How does a small protein grip a helical surface where greasy side chains lie among charged ones? Covering nonpolar groups is generally favorable, but a charge taken out of water needs a partner. This is the problem posed by our target, a VHS domain-containing protein from jawed vertebrates (Gnathostomata).

Target sequence, possibly one domain of the protein: RAAAEGRQPASQADKATSPLNKETDWDNIKAFCDKLDNESDGPQLATRLLAHKIQSPQEWEAMQALLVLETCMKNCGNKFHGEVGKFRFLNELIKVVSQRCWR

Starting minibinder, 93 residues: SKKLSKEEVEVIIKKLELLRDIQELIFKLSKDLSKEEIEQRIKASEELIKKVEEIEEKIAKNPELQKFKEKFEIIKKMLEHLKEKYEEKLKKV

Folding the sequences together gives this model.
Amino acid sequence: RAAAEGRQPASQADKATSPLNKETDWDNIKAFCDKLDNESDGPQLATRLLAHKIQSPQEWEAMQALLVLETCMKNCGNKFHGEVGKFRFLNELIKVVSQRCWR
Amino acid sequence: SKKLSKEEVEVIIKKLELLRDIQELIFKLSKDLSKEEIEQRIKASEELIKKVEEIEEKIAKNPELQKFKEKFEIIKKMLEHLKEKYEEKLKKV
Repeated sequence: RAAAEGRQPASQADKATSPLNKETDWDNIKAFCDKLDNESDGPQLATRLLAHKIQSPQEWEAMQALLVLETCMKNCGNKFHGEVGKFRFLNELIKVVSQRCWR
Repeated sequence: SKKLSKEEVEVIIKKLELLRDIQELIFKLSKDLSKEEIEQRIKASEELIKKVEEIEEKIAKNPELQKFKEKFEIIKKMLEHLKEKYEEKLKKV
């Protein structure tokens, strides 16, 4: 069944941050936020996925990932806020933006 | 061909505004921080302010970019305010 999903999961995070988007895809951002809030492991998975996409060398993907992070912080519960507050995640936010600003 | 074009500055501003908003939310949602954690957040704010100041210096050298100066000053003031809020938390720990 790998052929049916061979490219990658049809996740809301991938669609929301796709470099193929010409505009911010608010519908997919909302779907991602809803999904992470409704799943028990959602917050941990979401912060790992977002940290990876925030580090993307493609500026559009990195910017969209930051937008997804902001939206999820506004709309998701305490477990997600706890994961985002961890020091290692905050450090990645600072470093990625600083590197991108000077590229 | 351009290293710091008007379009690139606009992207930088949007990223900084979004990061500032995210850091404000992190501040509001953070509870029971240790002194070390607060100090690290103060340091992170100082590093971002320094990056904004470096951008302001580059803009000052290019007359075509002077129209963006006010936006960077506003962003810098908001980051200084965030740093002050962490400094107030540090006094209470």

All structures and outcomes here come from computation, not measurement. Each step makes one mutation in the working design, the best binder so far.

Problem. Ile22, in the binder's first helix, rests against the target's Leu69 and Glu70. What follows from Ile22 to Val?

Solution. Predicted affinity decreases, and Ile22 stays. The variant cannot be placed on the target with confidence, so its contacts are unknown. Valine is one carbon smaller and may underfill the space.

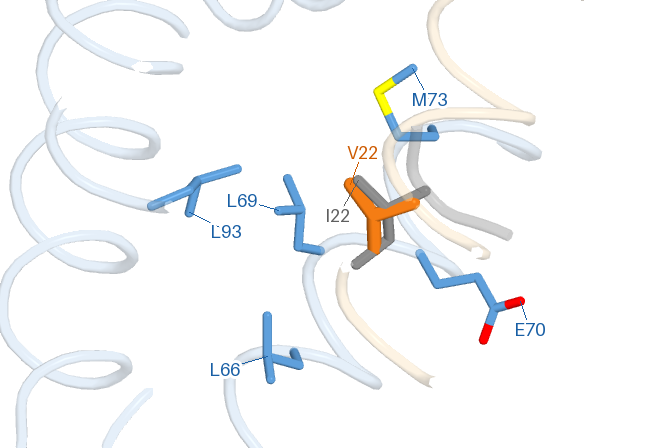
Ile22 to Val, with the old side chain gray, the new one orange, and target Leu66, Leu69, Glu70, Met73 and Leu93 blue. Only one of the repeated predictions is pictured each time, with dashes for its possible hydrogen bonds; some don't hold up in repeat predictions, and the text doesn't count them.

Problem. Next door, the binder's Asp21 lies near the target's Glu70, another negative charge. How does Asp21 to Glu fare?

Solution. It ranks about the same and is set aside. The longer side chain still holds a negative charge near Glu70, so any repulsion probably persists.

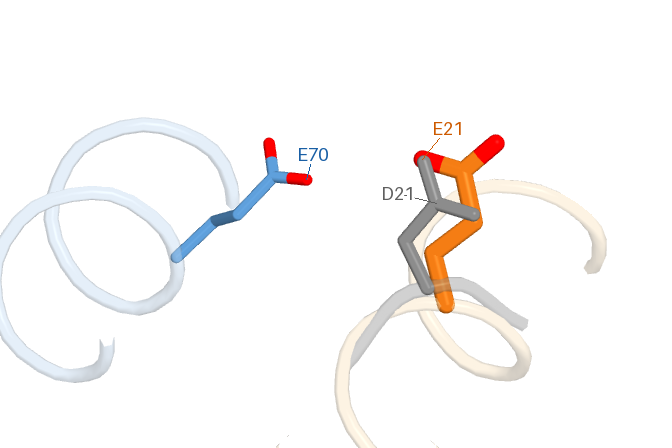
Asp21 to Glu beside target Glu70.

Problem. Val11, in the first helix, grazes the target's Met63. What does Val11 to Ile do?

Solution. Predicted affinity holds steady, and Val11 remains. Ile11 meets target Glu59 and binder Lys15 reaches target Val96, apparently to little effect.

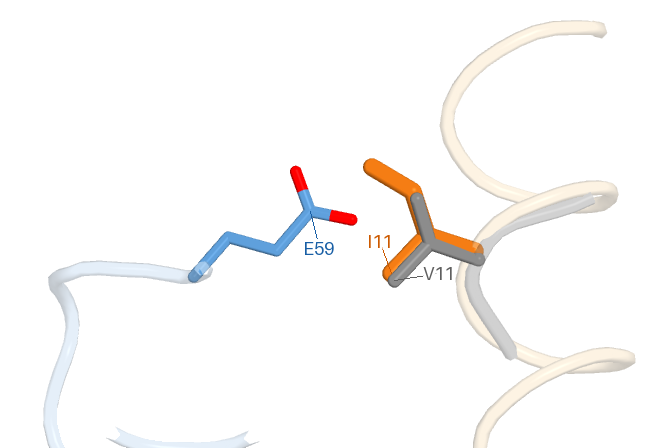
Val11 to Ile near target Glu59, with the old binder overlaid on the new pose.

Problem. Asp32 sits in a binder loop with no lasting target contact. Does Asp32 to Asn matter?

Solution. The variant scores level with the working design and is dropped. Asparagine finds no partner either, so the charge removed is probably too remote to count.

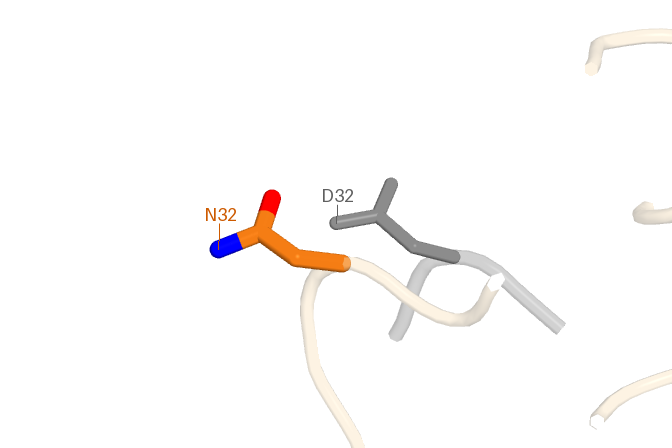
Asp32 to Asn, with no target residue near enough to draw.

Problem. Leu18, in the first helix, lies against the target's Leu66 and Leu67. What comes of shifting its branch point with Leu18 to Ile?

Solution. The ranking hardly moves, so Leu18 stays. Ile18 keeps both partners and adds target Met63, while binder Lys43 and Ala44 meet target Phe87 and Leu90, respectively. Either isomer seems to suit this nonpolar patch.

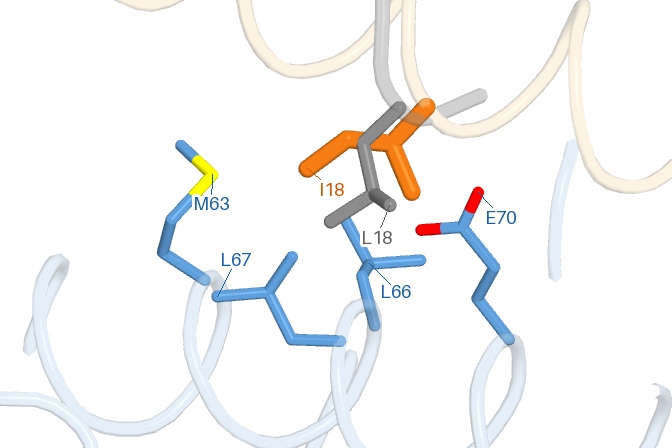
Leu18 to Ile among target Met63, Leu66, Leu67 and Glu70.

Problem. Late in the first helix, Leu29 touches the target's His81. What would you expect from Leu29 to Tyr?

Solution. Predicted affinity increases greatly, and Tyr29 enters the working design. It touches both His81 and Met73 of the target. Elsewhere, binder Lys51 gains target Val97, and binder Leu18 loses target Leu67. The broad aromatic ring probably spans the histidine and methionine as leucine cannot.

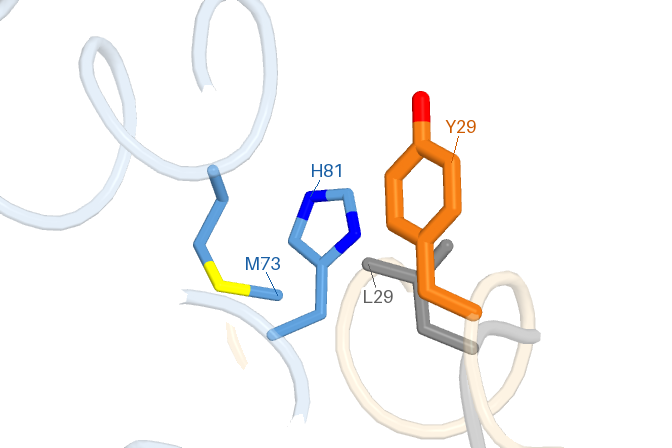
Leu29 to Tyr with target Met73 and His81.

Problem. Leu4, in a loop near the binder's start, leans on the target's Trp102. How does Leu4 to Phe compare?

Solution. Neither is superior by the score, and Leu4 is retained. Phenylalanine touches the same tryptophan, so a ring seems to offer nothing extra here.

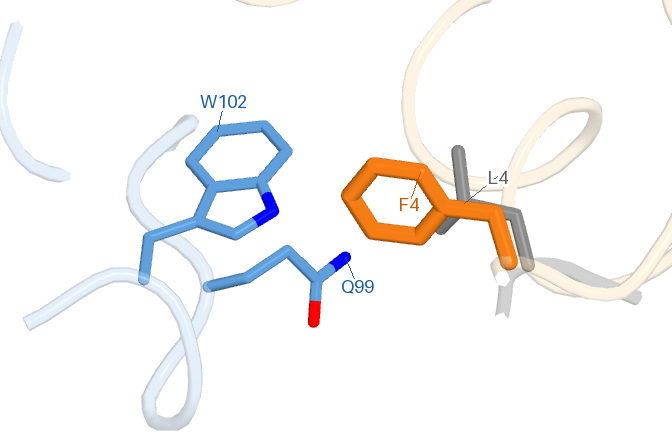
Leu4 to Phe near target Gln99 and Trp102.

Problem. Glu54, in the binder's second helix, has no regular partner on the target. What happens with Glu54 to Trp?

Solution. Predicted binding is essentially unchanged, so Glu54 stays. Trp54 reaches target Trp102 and binder Ile26 gains target Leu90, but binder Tyr29 loses target Met73. The gains and the loss may cancel.

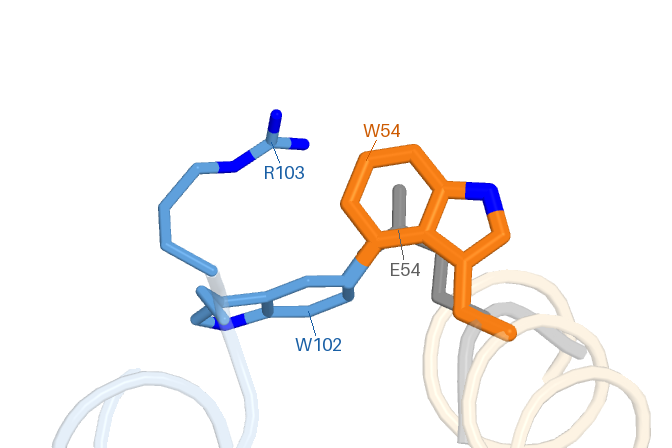
Glu54 to Trp beside target Trp102 and Arg103.

Problem. The binder's Ile22 now nestles against target Leu66, Leu69 and Glu70. What about Ile22 to Tyr?

Solution. It scores far below the working design and is discarded. Tyr22 touches target Leu69, Phe89, Leu90 and Leu93 and hydrogen bonds to the backbone of target Val84. Contacts shift elsewhere too: binder Ile12, Leu25 and Ile26 gain partners, Asp21 leaves target Glu70, and binder Lys51 loses target Val97. The ring may force the binder into a poorer seating despite the added contacts. Together with valine's result, this suggests a space sized for isoleucine.

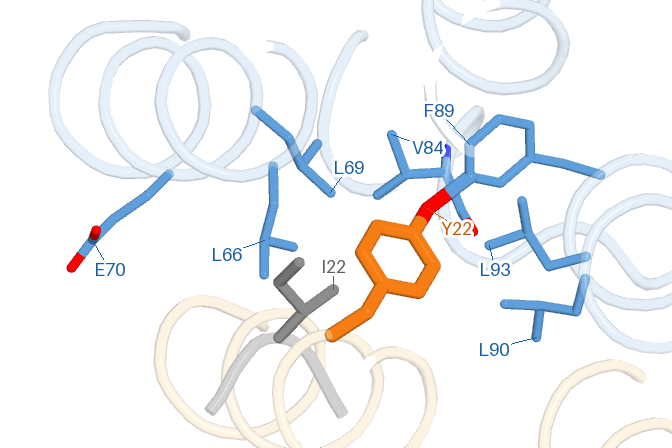
Ile22 to Tyr among target Leu66, Leu69, Glu70, Val84, Phe89, Leu90 and Leu93.

Problem. Binder Asp21 still neighbors target Glu70. What does Asp21 to Glu do with Tyr29 present?

Solution. Again the rank is about equal, and Asp21 remains. The two like charges stay close, as before.

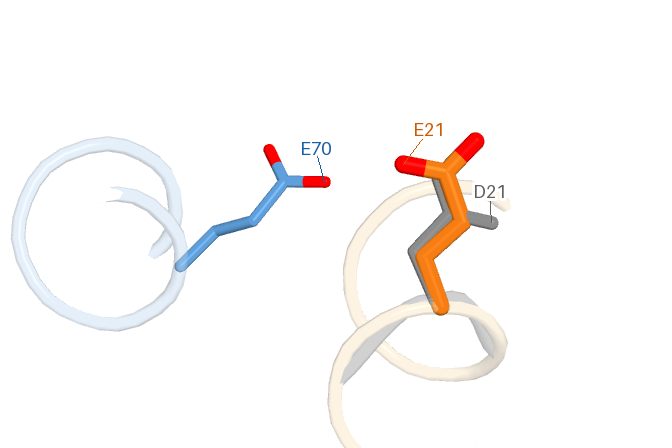
Asp21 to Glu next to target Glu70.

Problem. Return to binder Leu4, resting on target Trp102. What is the effect of a polar replacement, Leu4 to Gln?

Solution. Predicted affinity barely changes, and the mutation is left behind. Gln4 makes no lasting contact. Since leucine, phenylalanine and glutamine score alike, this loop position probably contributes little.

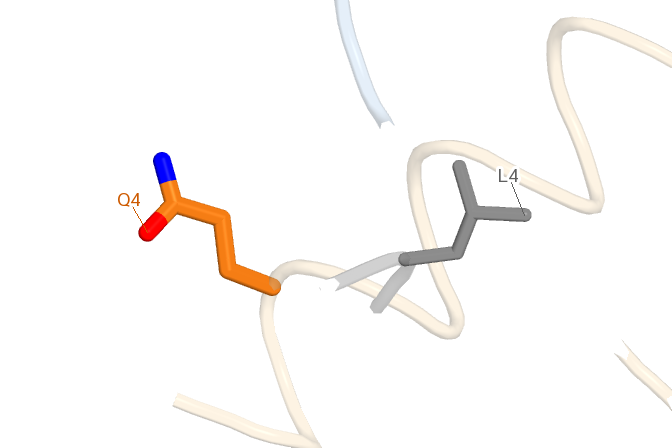
Leu4 to Gln, with the old binder overlaid on the new pose and no target residue close enough to show.

Problem. Ala44, in the second helix, only brushes the target's Ile94. Where does Ala44 to Ile rank?

Solution. It ranks higher, and Ile44 joins Tyr29 in the working design. It contacts target Phe87, Leu90, Asn91 and Ile94, probably filling a largely nonpolar hollow that alanine leaves open. Binder Lys15 also gains a hydrogen bond to the backbone of target Val96, and binder Leu18 recovers target Leu67.

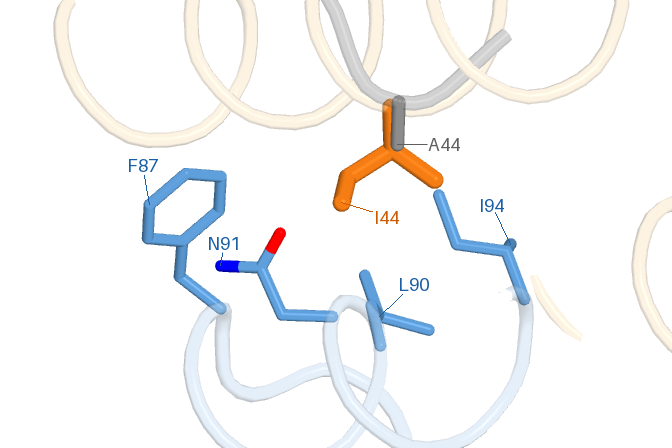
Ala44 to Ile among target Phe87, Leu90, Asn91 and Ile94.

Problem. Farther along that helix, Lys51 lies across the target's Ile94 and Val97. How does Lys51 to Val turn out?

Solution. The two score about evenly, and Lys51 stays. Val51 touches target Val97, Ser98 and Trp102. Binder Lys15 and Leu19 gain target Val97, but Lys15 nears the positive target Arg100, and binder Lys43 loses target Phe87. This looks like an even trade.

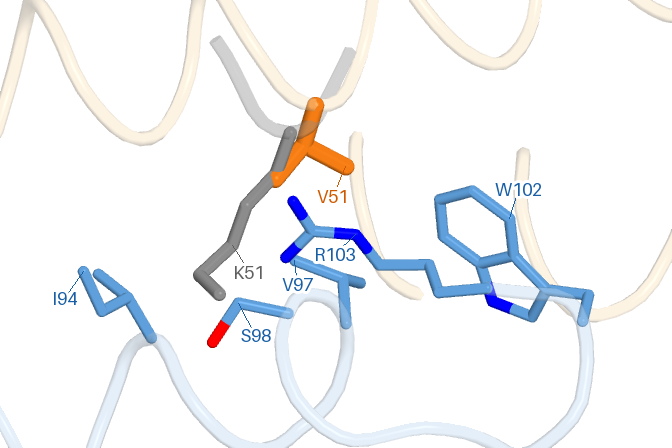
Lys51 to Val near target Ile94, Val97, Ser98, Trp102 and Arg103.

Problem. Gln40, early in the second helix, touches the target's Phe87. What does shortening it, Gln40 to Asn, bring?

Solution. No real change in rank follows, so Gln40 is kept. The shorter amide still reaches Phe87, which may be all that is needed.

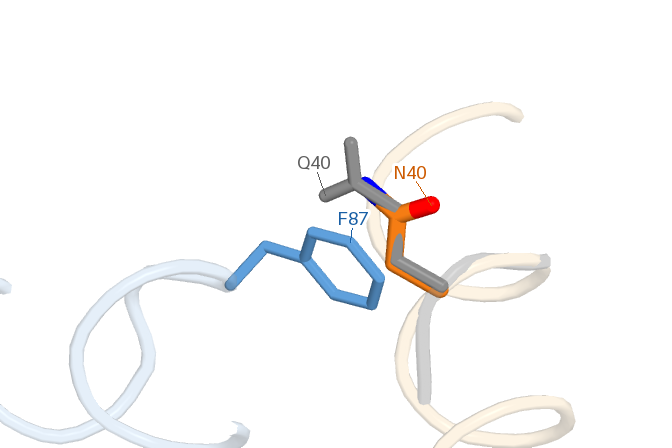
Gln40 to Asn beside target Phe87.

Problem. Lys15, in the first helix, forms a salt bridge with target Glu59, touches target Met63, Leu66 and Val96, and hydrogen bonds to that valine's backbone. What if Lys15 to Glu reverses its charge?

Solution. Predicted affinity stays about where it is, and Lys15 remains. Glu15 keeps Met63 and Leu66 and forms a salt bridge with target Arg100 instead. Binder Ile12 also meets Arg100, while binder Ile55 and Lys58 engage target Cys101. With both signs of charge within reach, either residue can apparently find a partner.

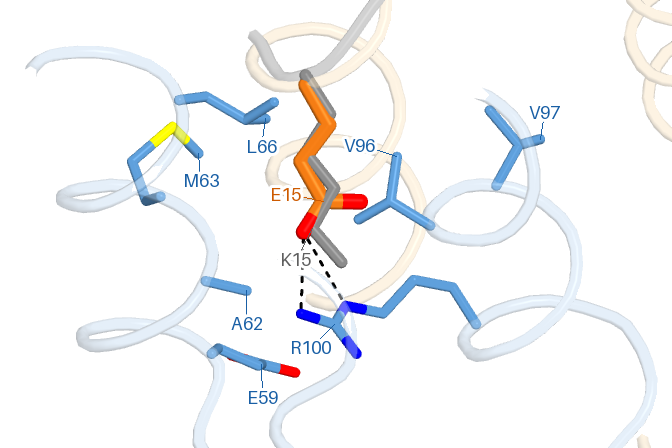
Lys15 to Glu with target residues including Glu59, Met63, Leu66, Val96 and Arg100.

Problem. Binder Ile44 sits among target Phe87, Leu90, Asn91 and Ile94. What results from Ile44 to Phe?

Solution. The mutation is predicted to impair binding, so Ile44 stays. Phe44 keeps only Leu90 and Ile94, while binder Leu18 loses target Leu67 and binder Arg41 loses target Leu90. The hollow that alanine underfills seems a poor match for a large, flat ring.

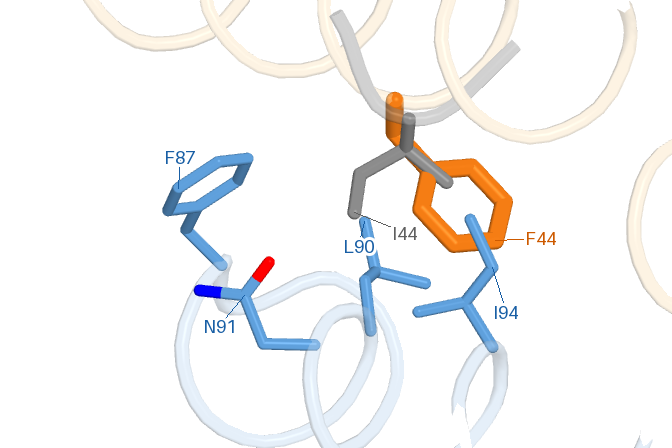
Ile44 to Phe among target Phe87, Leu90, Asn91 and Ile94.

Problem. Ile12, in the first helix, makes glancing contact with the target's Cys101. How does Ile12 to Tyr score?

Solution. It is on a par with the working design and is not adopted. Tyr12 touches target Val97 and Trp102 and hydrogen bonds to the Val97 backbone. Binder Leu18 and Leu19 gain target Glu70 and Val97, respectively, while binder Lys15 stops resting against target Val96. The new hydrogen bond may only repay the cost of displacing water.

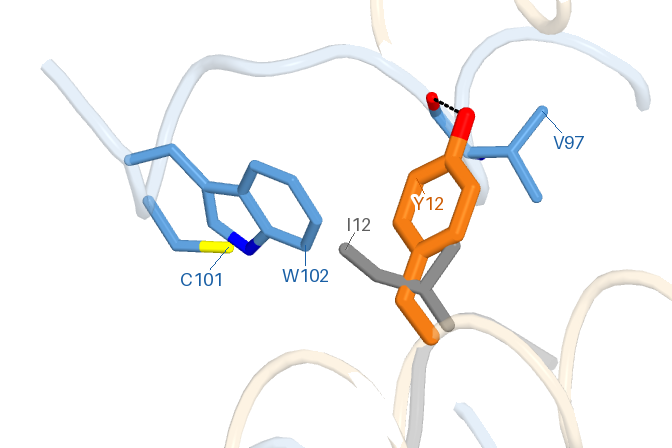
Ile12 to Tyr near target Val97, Cys101 and Trp102.

The best design overall carries Leu29 to Tyr and Ala44 to Ile. It ranks far higher than the start, and its interface is predicted with confidence.

Final sequence: SKKLSKEEVEVIIKKLELLRDIQELIFKYSKDLSKEEIEQRIKISEELIKKVEEIEEKIAKNPELQKFKEKFEIIKKMLEHLKEKYEEKLKKV

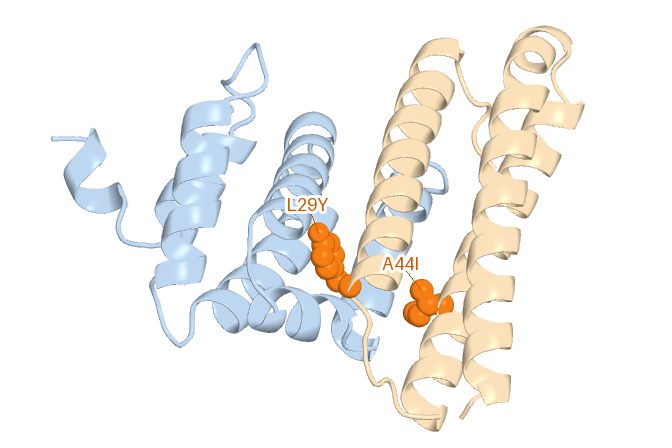
The final complex, with the target pale blue, the binder pale orange, and Leu29 to Tyr and Ala44 to Ile as orange spheres.

What, then, does this target want? The predictions favor a nonpolar face on the binder's first helix, formed by Leu18, Leu19, Ile22, Leu25 and Ile26, ending in a tyrosine at 29 against target Met73 and His81. On the second helix, they favor a medium, branched side chain at 44, among target Phe87, Leu90, Asn91 and Ile94. Position 15 accepts either charge, and the replacements tried at 4, 11, 12, 18, 21, 32, 40, 51 and 54 make little difference, even when they add contacts. What the predictions disfavor is a mismatch of size or shape at the two sensitive positions: isoleucine outranks valine and tyrosine at 22, and alanine and phenylalanine at 44.